# Side-chain changes in a nanobody modelled against a Shinella DUF3606 protein

The target is a DUF3606 domain-containing protein from unclassified Shinella.

Target sequence: MRQRAGSTMGHARLIYSVDEFADRYSLPLDEAADYHRRFGPDRDELDAFMATKAEADANRARLRRWKN

Starting nanobody, numbered sequentially along the chain: QVQLVESGGGSVQAGGSLRLSCAASGNTDSIRVMGWFRQAPGKEREGVAALHTYFGLPYYADSVKGRFTVSLDNAKNTVYLQMNSLKPEDTALYYCAARVLLRGRPVLDPNTYDYWGQGTQVTVSA

Predicted structure:
Amino acid sequence: MRQRAGSTMGHARLIYSVDEFADRYSLPLDEAADYHRRFGPDRDELDAFMATKAEADANRARLRRWKN
Amino acid sequence: QVQLVESGGGSVQAGGSLRLSCAASGNTDSIRVMGWFRQAPGKEREGVAALHTYFGLPYYADSVKGRFTVSLDNAKNTVYLQMNSLKPEDTALYYCAARVLLRGRPVLDPNTYDYWGQGTQVTVSA
């Protein structure tokens, strides 16, 4: 397990672990690990990614209803 | 580390169409958003359209909604701006830009973009 080297610094508050990220967004662990590897570990970046994913998911659902 | 090359600019009469292209090379996997910006003489650079490359999610300035469409090539190395129903006020130097982070200010804010092309001129005559 990686030590949070900046125990007195905001570094630990600036990143997610994979488990923490998965728990925060209720993601399957393999999906969370993939996003974390590709777009993380920065908290603000992963949060922005998940907000964009939610927007994209909502847009696809709206488009499916429209086309049906 | 990323290079962007625009093409497709030119002169058209109002009501016409043009398609701009932006070819990206280098470390393109780092790109999170591709954006199109424009600058008319004596005006500030403004956001026109942007595309989140992973989700294919587009964003548009209100002034171009319904007329312009941003899209991504299957190879994800080339972004297009289809410009329909062009107006004289669309006359500007158009830039392609790439952004490697999502966090921060809105995707149509030019100050958040890391890489820029040289621009391609679009001129729309009445």

All structures and effects are computed rather than measured, with each effect drawn from a comparison of predicted interfaces.

## The CDR2 and CDR3 contact patches

Design 1 applies F55→V + L57→R to the starting nanobody, the first incumbent, and predicted affinity decreases sharply. In CDR2, F55 originally rests on target F49, T52, K53 and A56, and L57 on target E55, A56 and N59. The variant has no reliable placement, possibly because a smaller side chain and a charged one cover this helix poorly.

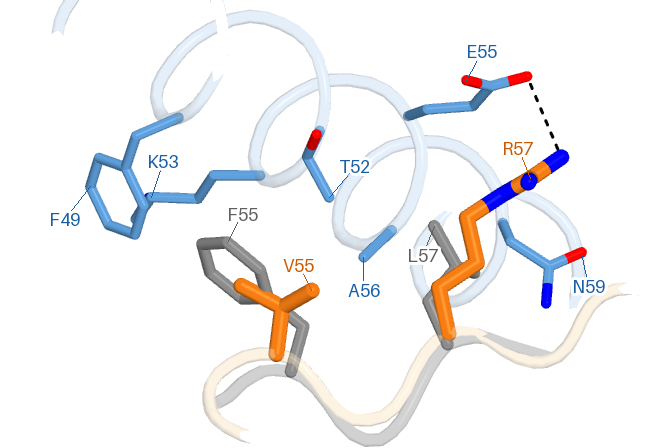
F55→V + L57→R beside target F49, T52, K53, E55, A56 and N59, with old side chains gray, new ones orange and target residues blue. In every panel, a dashed line is a polar contact in that particular model; only those that persist from model to model count as bonds in the text.

Design 2, L102→F + R103→Y, is predicted to improve binding and becomes the incumbent. In CDR3, F102 keeps leucine's contacts with target A48 and F49 and adds packing against F39, E45 and T52. Binder Y103 still lies against target D44 but gives up the salt bridge to D42, and both positions retain backbone hydrogen bonds to target E45. The ring's wider coverage may outweigh losing that bridge and the bond from binder R32 to the backbone of target R38.

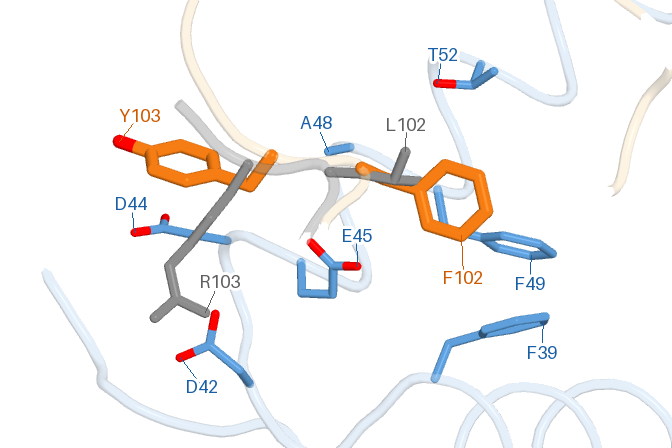
L102→F + R103→Y with target F39, D42, D44, E45, A48, F49 and T52.

Design 3, F55→L + L101→N + Y103→V, is strongly disfavored by the calculation. Binder L55 gains a backbone hydrogen bond to target R60 but loses A56. Around target E45, binder N101 makes only marginal contact, V103 lacks the backbone bond, and F102 no longer packs there or on target T52. This looser CDR3 fit plausibly contributes.

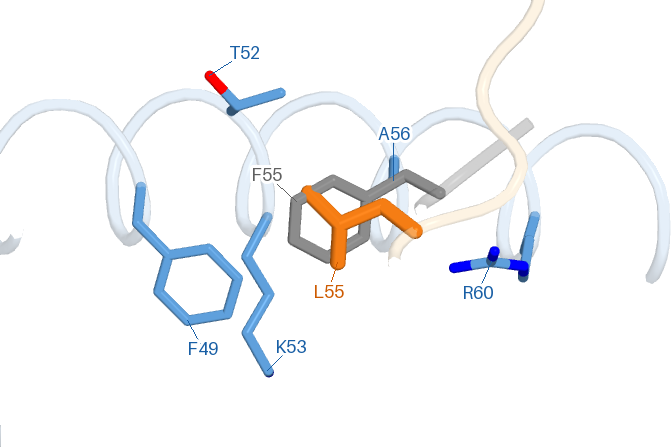
F55→L with target F49, T52, K53, A56 and R60.

With T28→I + L101→N, design 4 shows a large decrease in predicted affinity. Binder T28 has no persistent contact, whereas L101 leans on target E45. The variant's position is uncertain. Asparagine at 101, shared with design 3, is a suspect but is never tested alone.

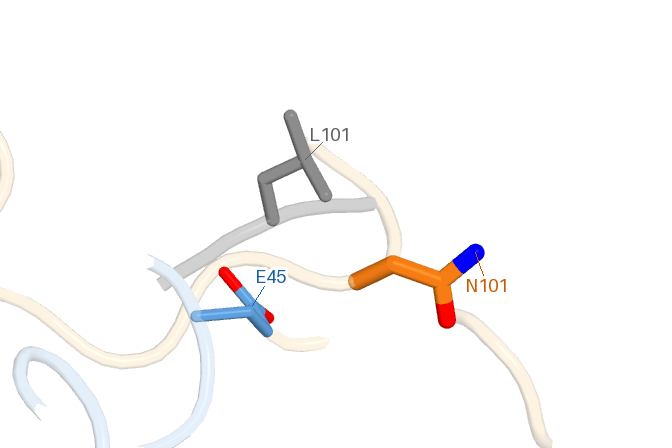
L101→N near target E45, with the variant overlaid on the incumbent's pose.

Design 5, R32→H + L51→I, is predicted to impair binding severely. In CDR1, R32 lies against target F39, while binder L51 has no lasting partner on the target. Histidine may be too short to replace arginine, although no dependable complex emerges to confirm this.

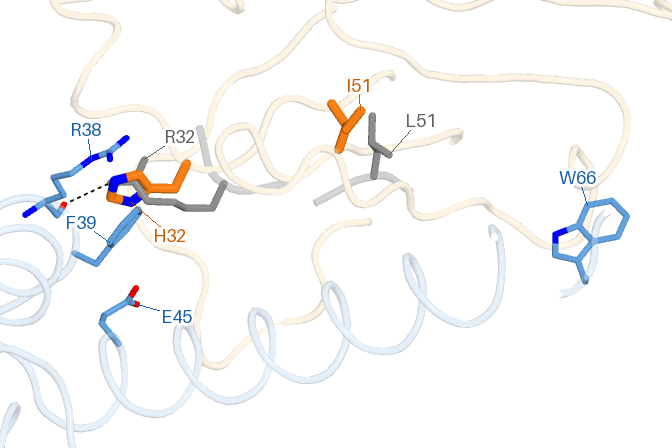
R32→H + L51→I with target R38, F39, E45 and W66.

The calculation heavily disfavors design 6, G56→L + Y103→W. Binder G56 makes no steady contact, and Y103 engages target D44 and E45. No binding mode is resolved. Leucine could strain a turn suited to glycine, or tryptophan could crowd CDR3.

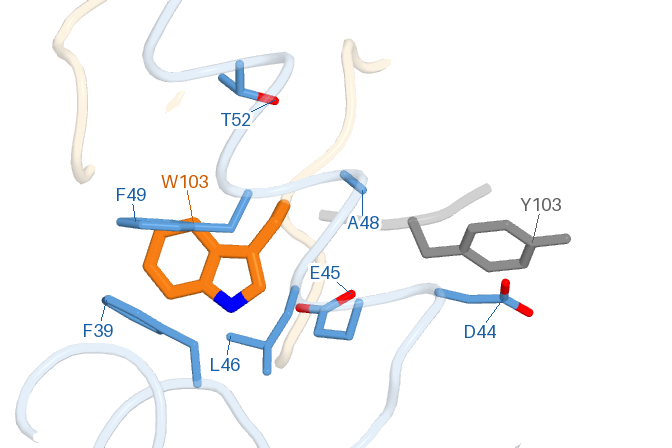
Y103→W overlaid on the incumbent's pose, with target residues including D44, E45 and A48.

For design 7, Y54→A + L57→G, predicted affinity drops steeply. Binder Y54 hydrogen-bonds to target R38 and packs against R38, F39 and F49, while binder L57 covers target E55, A56 and N59. Truncating both removes much of CDR2's contact surface, which probably explains why the variant cannot be placed reliably.

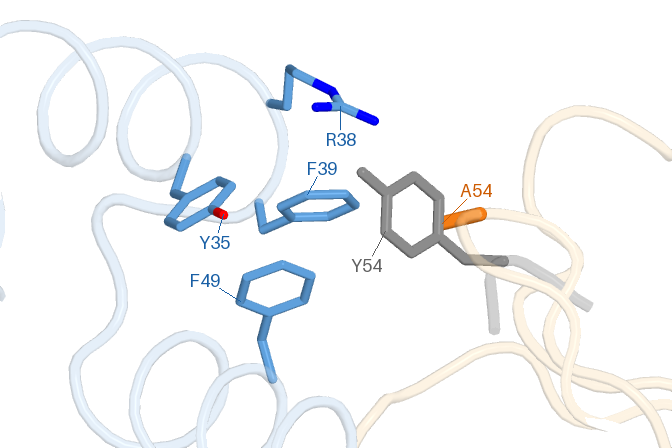
Y54→A with target Y35, R38, F39 and F49.

## The aromatic contacts and their acidic neighbors

Design 8 introduces L51→V + F102→N and is predicted to impair binding greatly. Binder position 51 stays out of steady contact. N102 keeps the backbone bond to target E45 but loses all the ring's packing, and binder Y103 loses its own backbone bond to E45. A small polar amide appears ill suited to the nonpolar surface of target F39, A48 and F49.

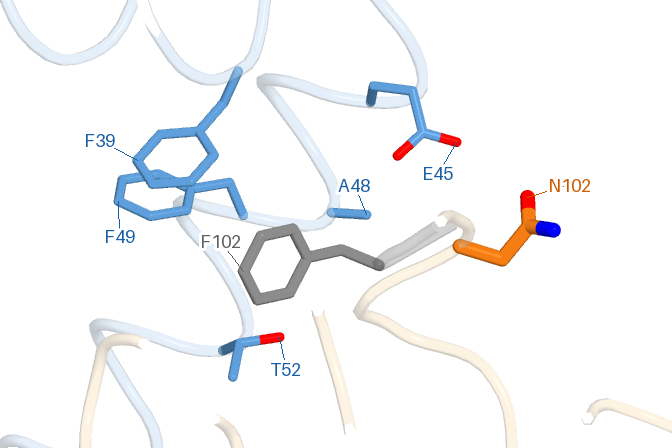
F102→N with target F39, E45, A48, F49 and T52.

Design 9, L57→Y + Y103→E, lowers predicted affinity by a wide margin. Binder Y57 preserves leucine's contacts and even adds a hydrogen bond to target E55. Binder E103 keeps its backbone bond but stops packing against target D44. Repulsion between the new carboxylate and target D44 and E45 is a reasonable inference.

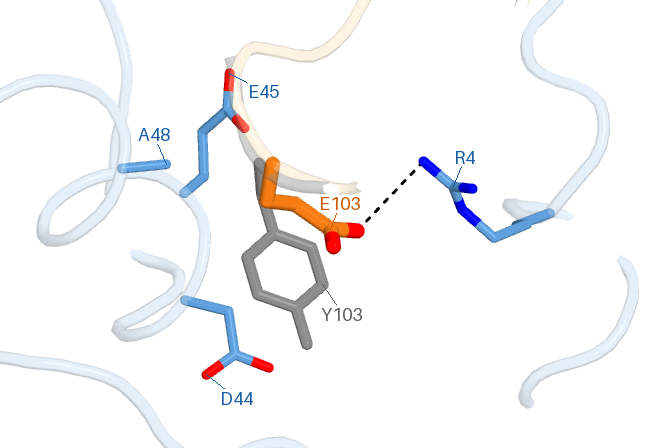
Y103→E with target R4, D44, E45 and A48, the earlier binder overlaid on the new pose.

R32→Y + F102→L, design 10, is strongly disfavored in the prediction. Both replaced residues touch target F39, and the variant finds no trustworthy pose. Leucine at 102 is compatible with the starting interface, so that reversion alone may not explain a loss this large.

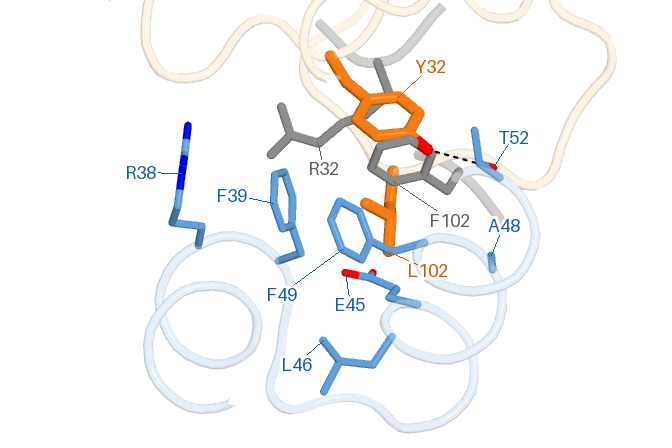
R32→Y + F102→L with target residues including R38, F39, E45 and F49.

Design 11 carries F55→P + P58→A, and predicted affinity falls sharply. Binder P58 has no regular contact, but F55 spans the target helix from F49 to A56. Removing the ring and relocating a proline may cost both packing and loop shape, though the modelled complex is too uncertain to tell.

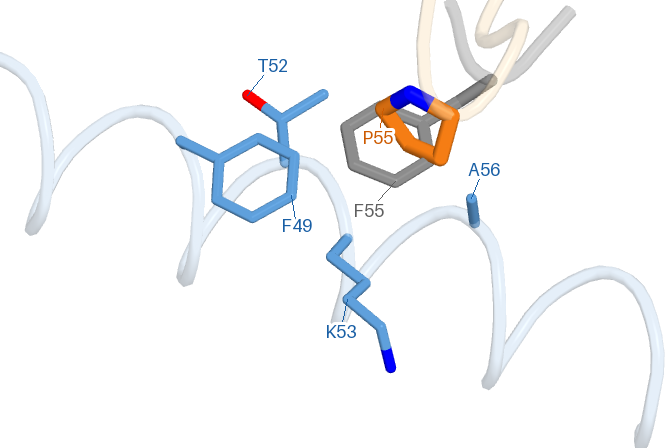
F55→P with target F49, T52, K53 and A56.

Design 12 carries H52→Y + L101→S, and predicted affinity increases. Binder Y52 rests on target T52 as histidine does, while S101 replaces leucine's packing on target E45 with a hydrogen bond. A small hydroxyl group may suit that carboxylate better than a hydrocarbon, although the two changes are not separated. Both join F102 and Y103 in the new incumbent.

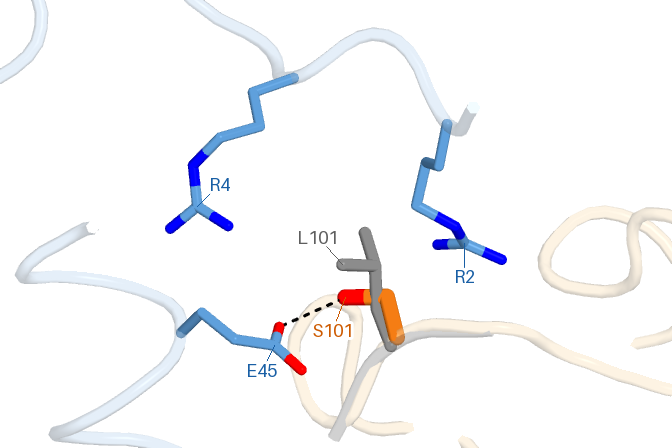
L101→S with target R2, R4 and E45, the earlier binder overlaid on the new pose.

Design 13, F55→S + S101→T, is predicted to impair binding. Binder S55 only grazes target A56 and R60, and T101 loses the hydrogen bond to target E45 despite keeping a hydroxyl. Binder L57 and F102 also release target N59 and T52, respectively. The missing ring probably loosens the patch, and threonine's methyl group may misalign its hydroxyl.

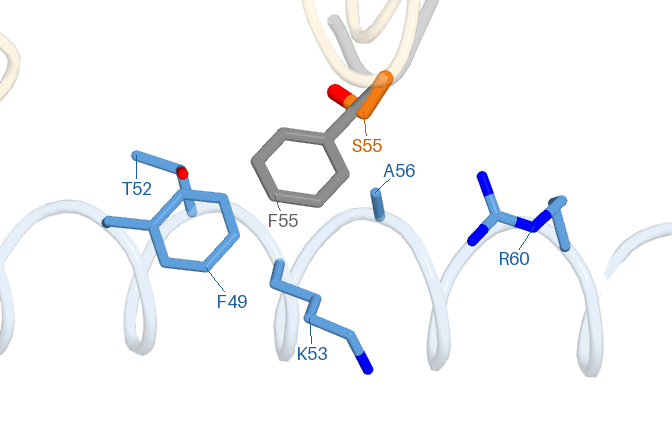
F55→S with target F49, T52, K53, A56 and R60.

## The loop flanks and the target helix

Design 14, G104→W + T112→Y, is disfavored by the calculation. Neither original residue contacts the target steadily, and of the new rings only W104 brushes it, at A48. Binder R32 gains a salt bridge to target E45, but binder Y59 and Y103 lose their hydrogen bonds to target E55 and E45. The added bulk seems to disturb existing contacts while supplying little packing.

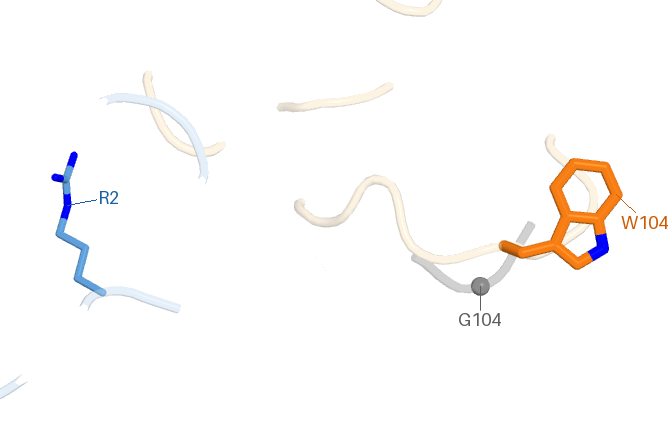
G104→W with target R2.

In design 15, L57→R + F102→I produces a large decrease in predicted affinity. The replaced side chains cover target E55, A56 and N59 and the patch around target F49, respectively, and no credible pose remains. Arginine at 57 repeats a change from design 1, but losing the aromatic ring could matter as much.

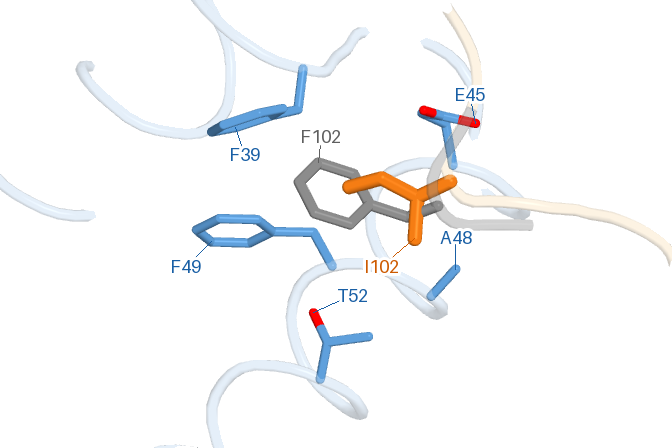
F102→I with target F39, E45, A48, F49 and T52.

Design 16, Y52→H + L57→V + Y59→F, is predicted to weaken binding severely. In the incumbent, binder Y52 meets target T52, and L57 and Y59 converge on target E55. Phenylalanine lacks the hydroxyl that bonds to E55, and valine has less reach than leucine. With the variant's placement unresolved, these explanations remain tentative.

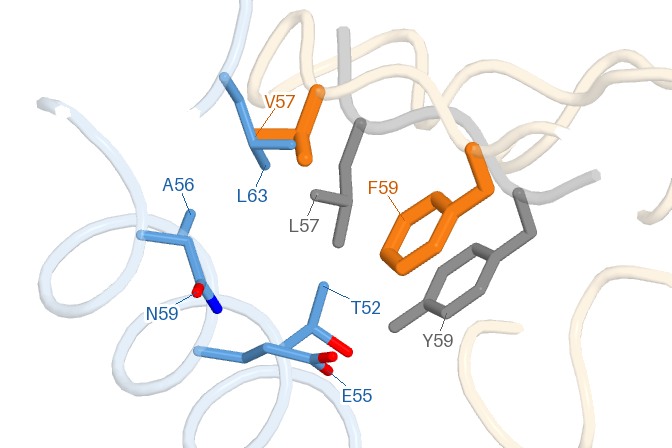
L57→V + Y59→F with target T52, E55, A56, N59 and L63.

Design 17, V100→L + Y103→R + R105→L, is favored by the calculation and becomes the incumbent. The pose shifts, and binder R103 lies along target D44, E45 and A48, forming a salt bridge with D44 (its starting partner is D42). Binder L100, like valine, only skims target E45. Binder L105 gives up a salt bridge to target E55, and Y54 leaves target R38. Arginine may suit the acidic patch in this altered pose, but its contribution is not isolated.

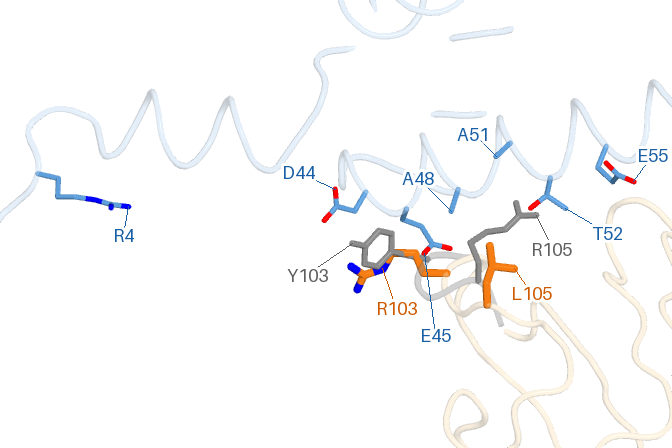
Y103→R + R105→L with target residues including D44, E45, A48 and E55.

With Y54→P + L57→F + L100→P, design 18 loses much predicted affinity. The pose moves again: binder P54 keeps target F39 but loses F49, F57 trades target E55 for N59, and F55 leaves target K53. Binder P100 remains peripheral, and Y59 gains packing on target E55. Reduced aromatic coverage and proline's backbone constraints are both plausible causes.

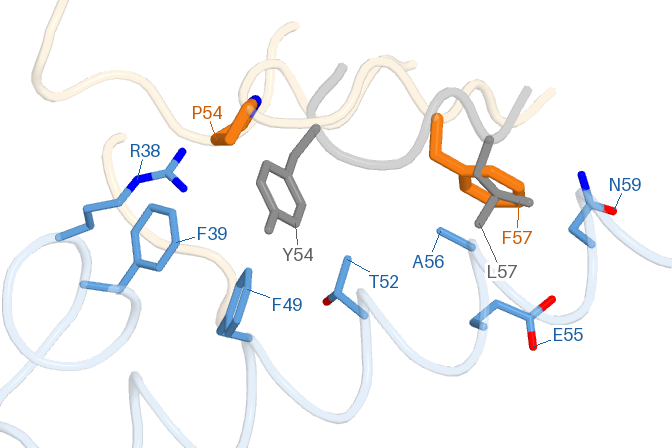
Y54→P + L57→F with target residues including F39, F49, E55, A56 and N59.

Design 19, G56→Y + F102→I, is predicted to impair binding. Binder Y56 loses glycine's faint contact with target L63 and R64. Binder I102 retains target F39, A48 and F49 and the backbone bond to E45, but no longer packs against E45 or T52. New contacts from binder R32 and Y54 to target R38 apparently do not compensate.

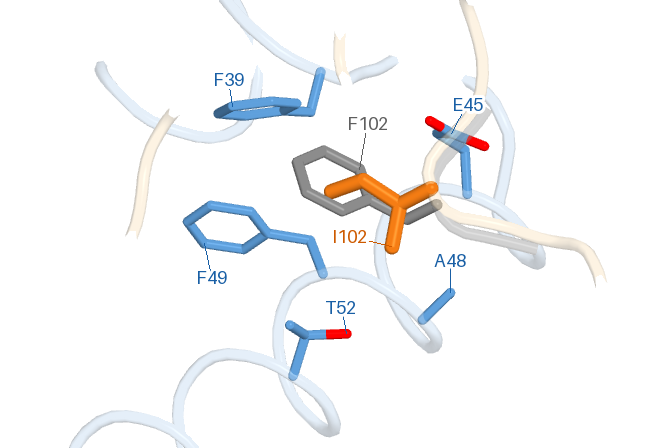
F102→I beside target F39, E45, A48, F49 and T52.

## The interface as a whole

Design 17 is the best overall, with predicted affinity far above that of the start. Its net changes are H52→Y + V100→L + L101→S + L102→F + R105→L, with position 103 restored to arginine.

Final sequence: QVQLVESGGGSVQAGGSLRLSCAASGNTDSIRVMGWFRQAPGKEREGVAALYTYFGLPYYADSVKGRFTVSLDNAKNTVYLQMNSLKPEDTALYYCAARLSFRGLPVLDPNTYDYWGQGTQVTVSA

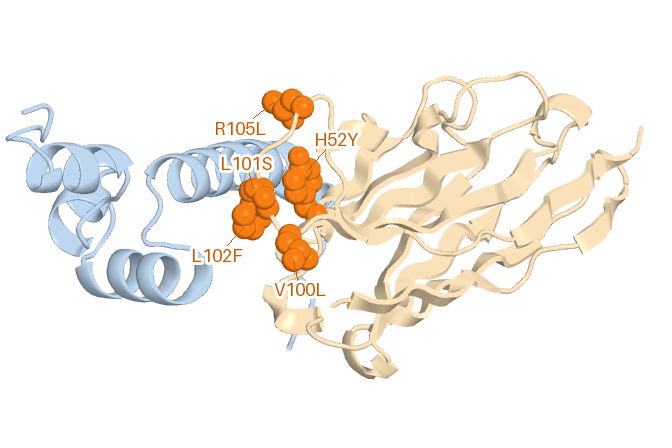
The final complex, with the target pale blue, the binder pale orange and side chains that differ from the start as orange spheres.

The predictions favor broad aromatic coverage of target F39, A48, F49 and T52, supplied by binder Y54, F55 and F102, with Y52 and R32 alongside. They also favor keeping leucine at binder position 57, against target E55 and A56. At target D44 and E45, the preferred combination is a small hydrogen-bond donor at 101, a backbone bond from 102 and a long side chain at 103, where tyrosine serves in one context and arginine in the best design.

The calculation disfavors designs that shrink the rings at 54, 55 or 102, put proline at 54 or 55, place an acid at 103, or replace G56 or G104 with bulky residues. Because every design combines changes, each of these single-position preferences is an inference.